A phenylalanine on a loop of the target offers a binder an aromatic surface amid largely polar surroundings, which include several arginines and a lysine on a nearby strand. The target is UDP-N-acetylmuramoyl-L-alanyl-D-glutamate--2,6-diaminopimelate ligase from Eubacteriales, possibly a single domain of it, and the binder is a 119-residue nanobody. All structures and binding effects described here are predicted by computation, and none is an experimental result.

Target sequence: MELVPISKKFTILLDYAHNEVSTESLLTTLRAYKPHRLVVVFGCGGNRSKLRRYGMGEICAKMADFSILTEDNNRFEKVEDILADIRVGMNKGNPDAKFVEIPDRLDALHYAVDHAQEGDLIAVIGKGHETYRDREGVKTPFLERELLEEYAQQIGLE

Starting nanobody sequence: QVKLEESGGGLVQAGRSLRLSCAASEHISSFDAMGWFRQAPGKERESVAVIDLIEGITSYADSVKGRFTISRDNAKKTLYLQMNSLKPEDTAVYYCAASGLRVISAVSWGQGTQVTVSS

This is the structural model for those sequences.
Amino acid sequence: MELVPISKKFTILLDYAHNEVSTESLLTTLRAYKPHRLVVVFGCGGNRSKLRRYGMGEICAKMADFSILTEDNNRFEKVEDILADIRVGMNKGNPDAKFVEIPDRLDALHYAVDHAQEGDLIAVIGKGHETYRDREGVKTPFLERELLEEYAQQIGLE
Amino acid sequence: QVKLEESGGGLVQAGRSLRLSCAASEHISSFDAMGWFRQAPGKERESVAVIDLIEGITSYADSVKGRFTISRDNAKKTLYLQMNSLKPEDTAVYYCAASGLRVISAVSWGQGTQVTVSS
């Protein structure tokens, strides 16, 4: 769990949580801080177990106030197919769950920052300190801490 | 540069089997995923079977589940596709692909091998 101190008004952090058990543990811990909202930014890997997608969707729907569903490492799978599986889990966990789907992870990070409310706790999970994203088997640089810091500077965030 | 060379394609009657091989220039441990893709005339290349080499999970297109099996032989640096119960719809050029472990990497593609299934 790594804090990214880009604002005094809300908290954003990075974590490796990428399965139902680790995500439940993280969100349980974060709920103890009594944030205004608990927001989760997450995706699931392509060419990996679909059970993880269903489980991640279910636990985030139950425990987050708002979720931003996006890519992680798609590998050779289409992001739309991965998001559809996560959505099944979201609906099973809470039919009234509040979420958006933003396939591009950089756009998802910007969305999280742009729509952050005072006192929000935003957990960006799955990649942790990973330095890349995988699209169609091609790995390109993707360092979430740096991308968030750069965006915060770009928009003049306190 | 990784080189991949497919073999085992050919003309075969519907209902029969073929086994495709993909010889890699590097040990399989150099990759985090490998797979078989195919492209029929006038269609986009589609994923057929993928093996995640980190967790060992295999994925298959719905159209081939139960008929095709992806496997590997690490000692021979070879990926296989066992294709059973072939159908005319399986007619395509089959490509082997590998994704490397390095942070900045491209996908390596083979030249392809033709599979033609006659009725």

Residues are numbered sequentially along each chain, without an antibody numbering scheme. In the starting model, the nanobody's Phe37, Val50, Ser99 and Val107 gather around the target's Phe76. CDR2 covers the target loop from Asn47 to Ser49, and CDR3 follows the stretch from Gly137 to Pro141. Each round makes one nanobody mutation in the baseline, the best design so far.

Round 1 changes Ala33 to Trp in CDR1, where the alanine only grazes the target's Phe76. The variant comes out behind in the prediction. Tryptophan lies against the target's Phe76 and Gly137, but the binder's Ser99 loses Phe76, Val50 loses Asn47, and the contacts around the target's Arg48 rearrange. The large ring probably gains its place by displacing its neighbours.

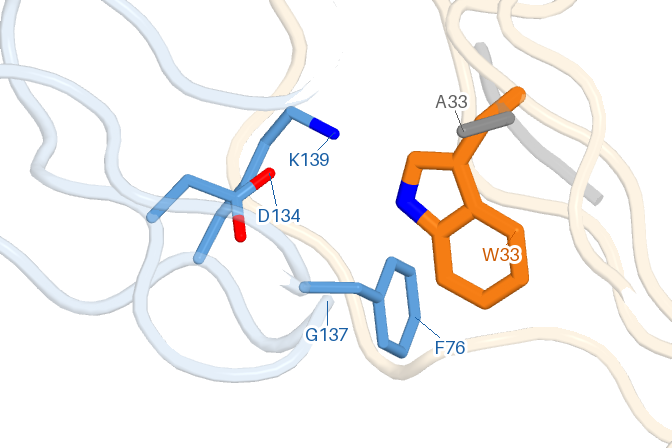
Ala33 to Trp near the target's Phe76, Asp134, Gly137 and Lys139, with the old side chain in gray, the new one in orange and target residues in blue. Throughout, dashed lines are the polar contacts of just the one model drawn; the discussion ignores those that don't recur across predictions.

Round 2 takes Ser105 to Tyr in CDR3. The serine's backbone forms a hydrogen bond with the backbone of the target's Lys139. The prediction is level with the baseline, which stays. Tyrosine only brushes Lys139, and the binder's Ile104 leaves the target's Pro141. The contacts do not explain why these losses cost so little.

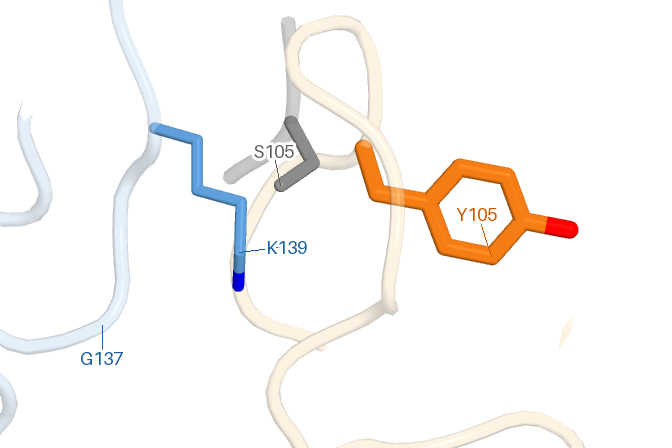
Ser105 to Tyr, with the target's Gly137 and Lys139.

Round 3 mutates Ser99 to Thr. This CDR3 serine rests against the target's Phe76 and Gly137 and hydrogen-bonds to Lys139 and the Gly137 backbone. In the prediction, threonine comes out behind. It keeps the packing but neither hydrogen bond, while the binder's Asp32 gains salt bridges to the target's Arg48 and Arg75 and Glu55 loses its bridge to Arg48. The added methyl group may prevent the hydroxyl from sitting as it does in serine.

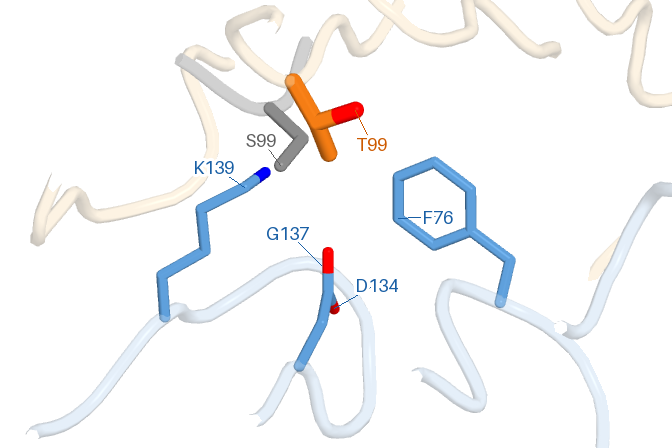
Ser99 to Thr among the target's Phe76, Asp134, Gly137 and Lys139.

Round 4 changes Ala33 to Lys, again replacing a light touch on the target's Phe76. This design comes out far behind, and the prediction yields no reliable placement of the nanobody. Together with the tryptophan result, that suggests little room at this position. A positive charge near the target's Arg75 could add to the difficulty.

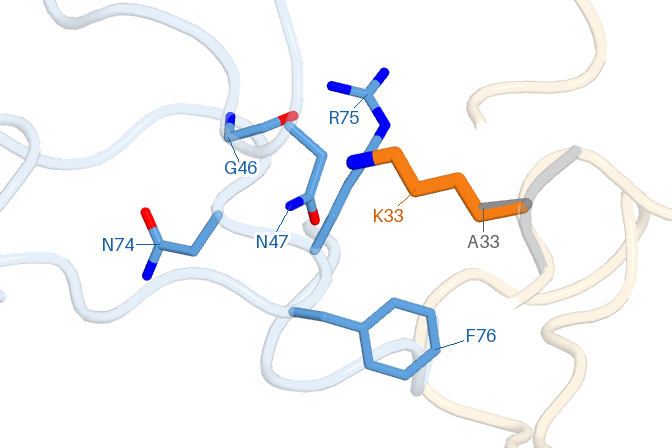
Ala33 to Lys, laid onto the earlier design's pose, with the target's Gly46, Asn47, Asn74, Arg75 and Phe76.

In round 5 the mutation is Val50 to Glu, at a CDR2 position that contacts the target's Asn47 and Phe76. The prediction puts it far behind, with no dependable binding arrangement from which to read contacts. A likely reason is that a carboxylate must shed water to lie against an aromatic ring, a cost that valine avoids.

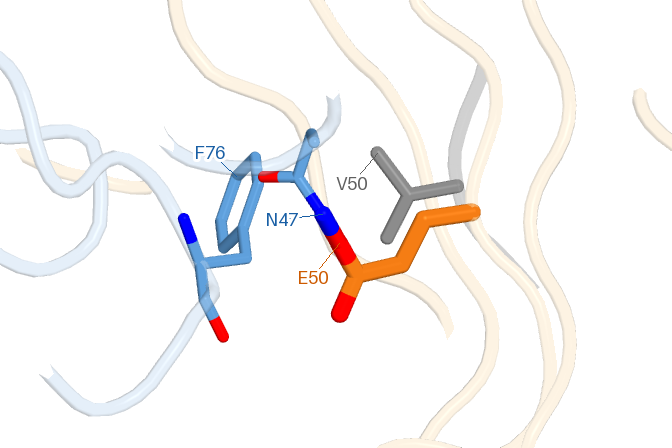
Val50 to Glu beside the target's Asn47 and Phe76.

Round 6 tests Ser99 to Asp, replacing the hydroxyl that bonds to the target's Gly137 and Lys139. It comes out far behind in the prediction, and the nanobody's position is uncertain. Although Lys139 might seem a natural partner, aspartate would also lie near the target's Phe76 and acidic Asp134. It also cannot donate a hydrogen bond as serine can.

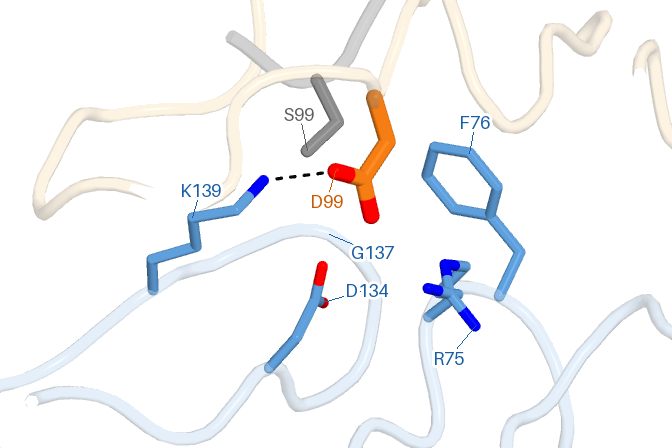
Ser99 to Asp, with the target's Arg75, Phe76, Asp134, Gly137 and Lys139.

Round 7 changes Asp52 to Gly in CDR2. The aspartate lies against the target's Arg48 and forms a salt bridge with it. The variant comes out ahead in the prediction and becomes the baseline, so later rounds carry Gly52. Glycine makes only marginal contact with the target's Asn47. The binder's Glu55 also releases Arg48 as a salt-bridge partner, while Asp32 now bridges to both Arg48 and Arg75. Removing the side chain may let these arginines settle around Asp32. The new bridges cannot be the whole explanation, since they also appear with Thr99.

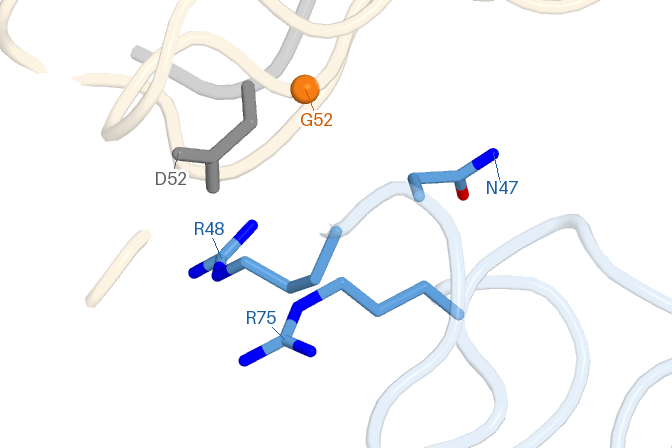
Asp52 to Gly near the target's Asn47, Arg48 and Arg75.

Round 8 takes Val103 to Tyr, where the CDR3 valine leans on the target's Tyr132. The two designs come out about even in the prediction, and valine is retained. Tyrosine meets the same residue and no other, so the larger ring appears to add little.

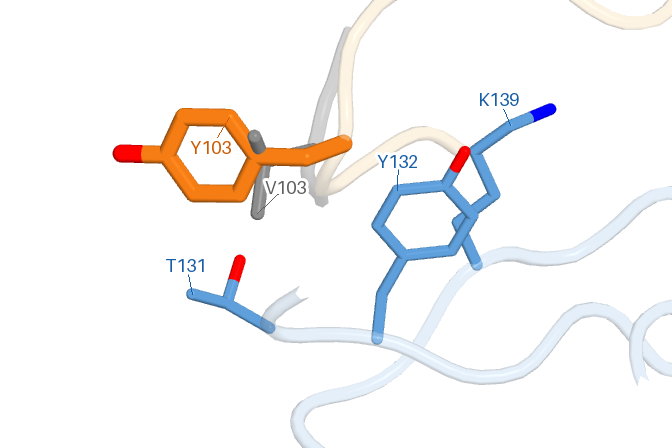
Val103 to Tyr, with the target's Thr131, Tyr132 and Lys139.

Round 9 mutates Ile57 to Leu in CDR2, at a position that covers the target's Arg48 and Ser49. Leucine comes out far behind in the prediction. It touches the same residues, so the contacts do not account for the drop. Isoleucine branches closer to the backbone, which may suit the local fit or the conformation of CDR2.

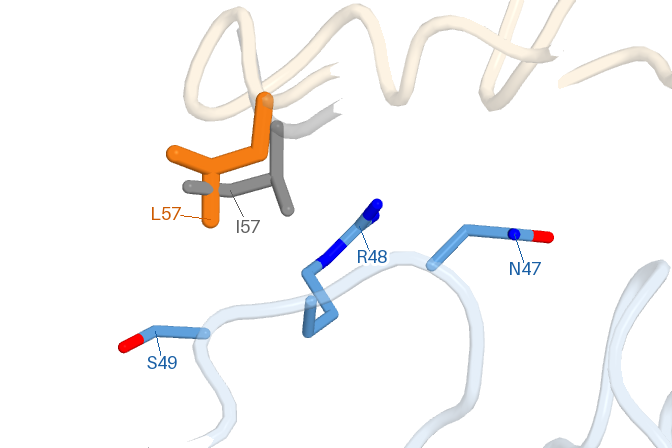
Ile57 to Leu against the target's Asn47, Arg48 and Ser49.

Round 10 changes Arg102 to Ser, a CDR3 position in only faint contact with the target's Lys139. The prediction is essentially unchanged, and the baseline stands. Serine is equally peripheral, suggesting that the charge here matters little. The binder's Ser99 loses its hydrogen bond to the target's Gly137 without evident cost.

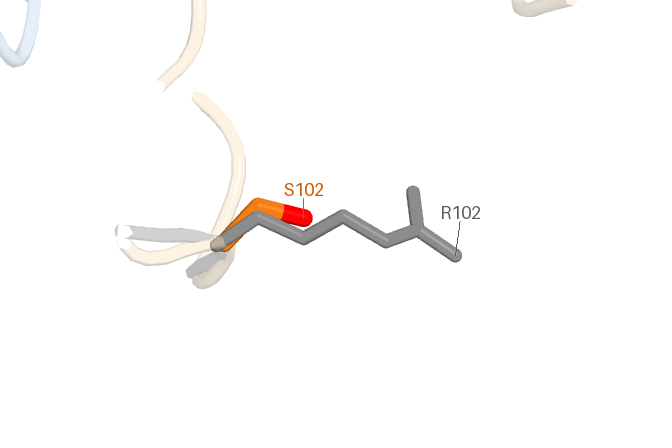
Arg102 to Ser, with no target residue close enough to be drawn.

Round 11 tests Leu101 to Gln, where the leucine likewise skims the target's Lys139. The variant comes out level in the prediction and is not kept. Glutamine makes the same slight contact, as would be expected if this side chain lies mostly outside the interface.

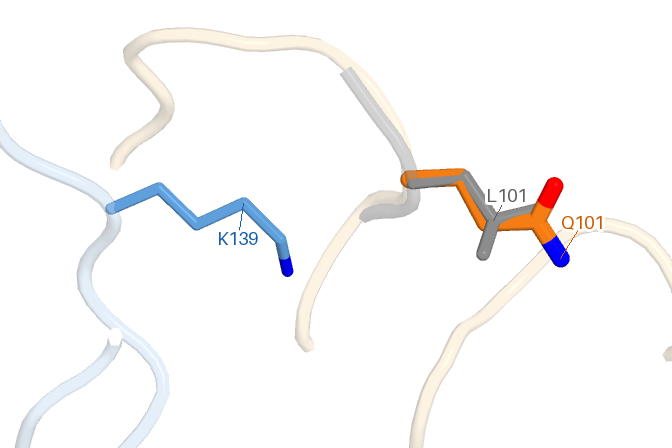
Leu101 to Gln near the target's Lys139.

In round 12 the mutation is Ile54 to Leu, at a CDR2 residue that rests on the target's Arg48 in the baseline. Neither design comes out ahead in the prediction, so isoleucine stays. Leucine preserves the contact, although Ser99 again loses its bond to the target's Gly137. Branching seems less important here than at position 57.

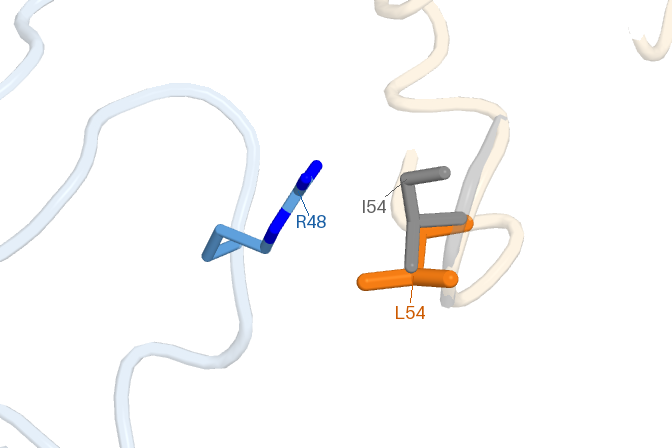
Ile54 to Leu beside the target's Arg48.

Round 13 takes Ile104 to Phe in CDR3. The isoleucine sits over the target's Thr140 and Pro141. The prediction is about even, leaving the baseline in place. Phenylalanine covers the same residues, and the bond from Ser99 to the target's Gly137 again disappears. This surface apparently accepts either hydrophobic shape.

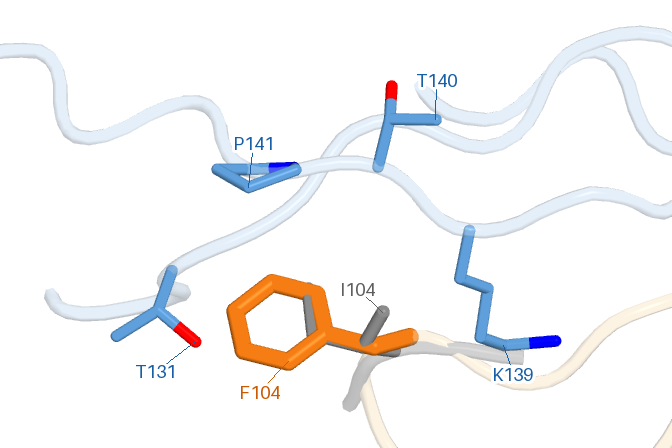
Ile104 to Phe, with the target's Thr131, Lys139, Thr140 and Pro141.

Round 14 changes Ser99 to Gly, removing the side chain that contacts the target's Phe76, Gly137 and Lys139. Glycine comes out behind in the prediction. It hardly reaches Phe76 or Gly137 and makes neither hydrogen bond. Being small is evidently insufficient, and serine probably helps by filling the space with a polar group.

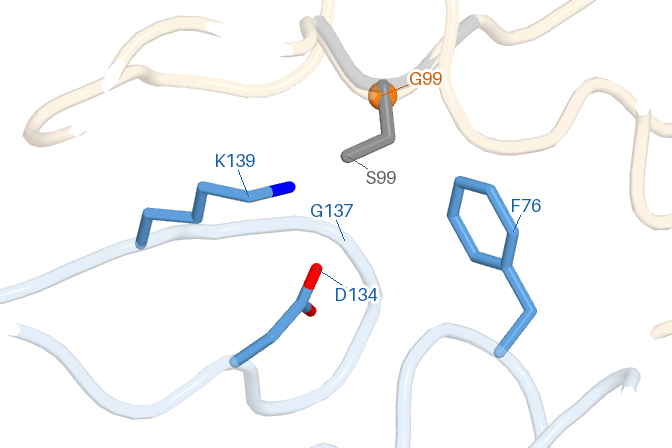
Ser99 to Gly among the target's Phe76, Asp134, Gly137 and Lys139.

Round 15 tries Ser99 to His at the same junction of the target's Phe76, Gly137 and Lys139. The prediction places it behind the baseline. Histidine contacts the target's Arg75, Phe76 and Asp134 and hydrogen-bonds to Asp134, but the binder's Asp32 loses its salt bridges to Arg48 and Lys139. The ring seems to disturb the neighbouring charge network. Taken together, the substitutions suggest a space closely matched to serine's size and polarity.

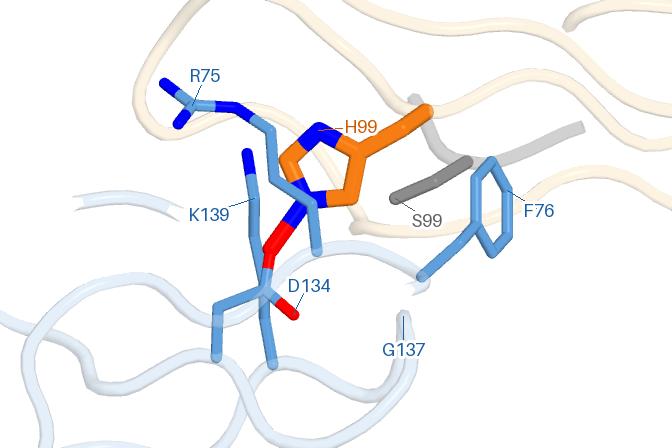
Ser99 to His, with the target's Arg75, Phe76, Asp134, Gly137 and Lys139.

Round 16 mutates Asp32 to Thr in CDR1. The aspartate forms salt bridges with the target's Arg48, Arg75 and Lys139, while lying close to the like-charged Asp134. The variant comes out far behind in the prediction. Threonine retains only glancing contacts, and the binder's Glu55 switches its salt bridge from the target's Arg52 to Arg48. Attraction to the basic cluster probably outweighs any repulsion from Asp134.

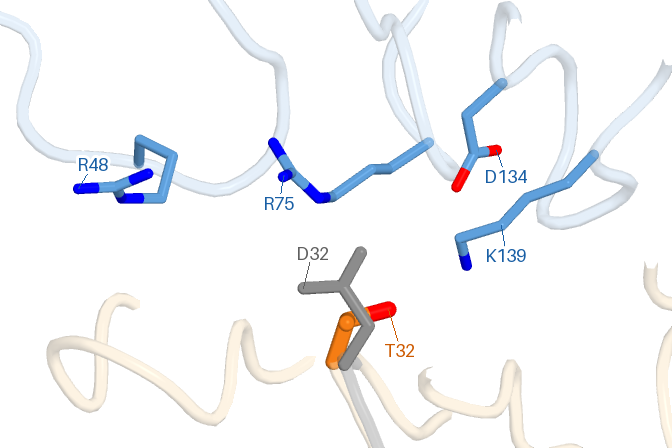
Asp32 to Thr among the target's Arg48, Arg75, Asp134 and Lys139.

Round 17 changes Gly100 to Gln in CDR3, where the glycine's backbone hydrogen-bonds to the target's Lys139. It comes out far ahead in the prediction and becomes the baseline. Glutamine keeps that bond and adds no contact of its own. The binder's Ile104 extends to the target's Tyr132 and Lys139, and Ile57 reaches Asn47, while Val103 leaves Tyr132 and Ser99 loses its bond to Gly137. The benefit is probably indirect, since replacing a flexible glycine could steady CDR3 in a shape that seats Ile104 better.

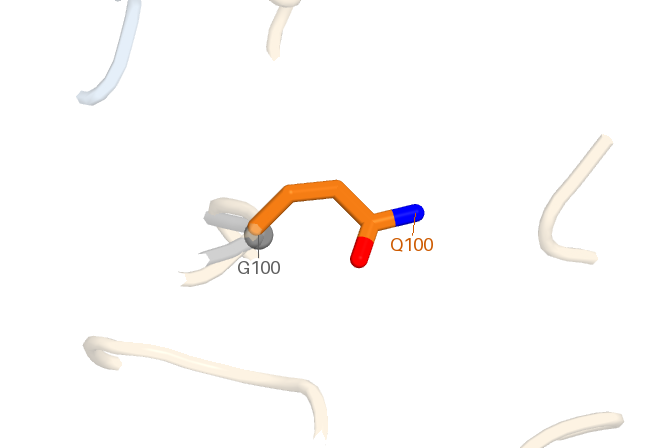
Gly100 to Gln, with no target residue close enough to be drawn.

The best design overall carries Asp52 to Gly and Gly100 to Gln. It comes out far ahead of the starting nanobody in the prediction, and its interface is modelled with confidence.

Final nanobody sequence: QVKLEESGGGLVQAGRSLRLSCAASEHISSFDAMGWFRQAPGKERESVAVIGLIEGITSYADSVKGRFTISRDNAKKTLYLQMNSLKPEDTAVYYCAASQLRVISAVSWGQGTQVTVSS

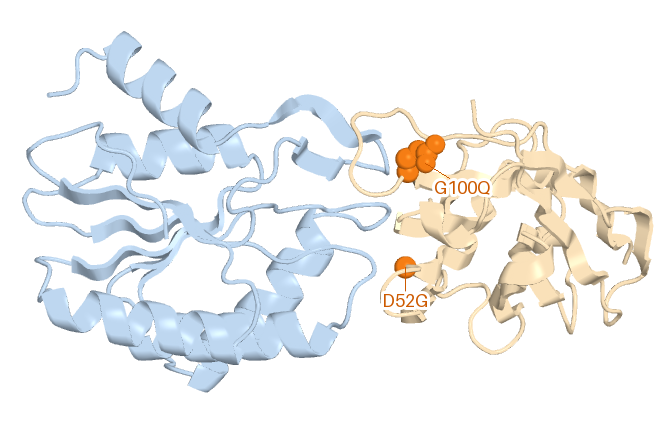
The whole final complex, with the target in pale blue, the binder in pale orange and the side chains that differ from the start as orange spheres.

The predictions favor a close, uncharged enclosure for the target's Phe76, supplied by the binder's Ala33, Phe37, Val50, Ser99 and Val107. Position 33 appears to need a small side chain, position 50 a nonpolar one, and position 99 serine specifically, even though its bond to Gly137 seems dispensable. Charge at any of these three positions and bulk at 33 or 99 are disfavored.

For the target's basic cluster of Arg48, Arg75 and Lys139, the predictions favor an acid at binder position 32 and glycine over a further acid at 52. The binder's Glu55 pairs with the target's Arg52, and the Asn47 to Ser49 loop prefers isoleucine to leucine at binder position 57.

Along the target's strand, the favored design makes backbone hydrogen bonds to Lys139 from binder positions 100 and 105, uses glutamine rather than glycine at 100, and lays a hydrophobic residue at 104 over Thr140 and Pro141. Positions 54 and 101 to 105 tolerate the substitutions tried without gaining from them, so the predictions give most weight to the fit around Phe76, the placement of the acid, Ile57 and, probably, the shape of CDR3.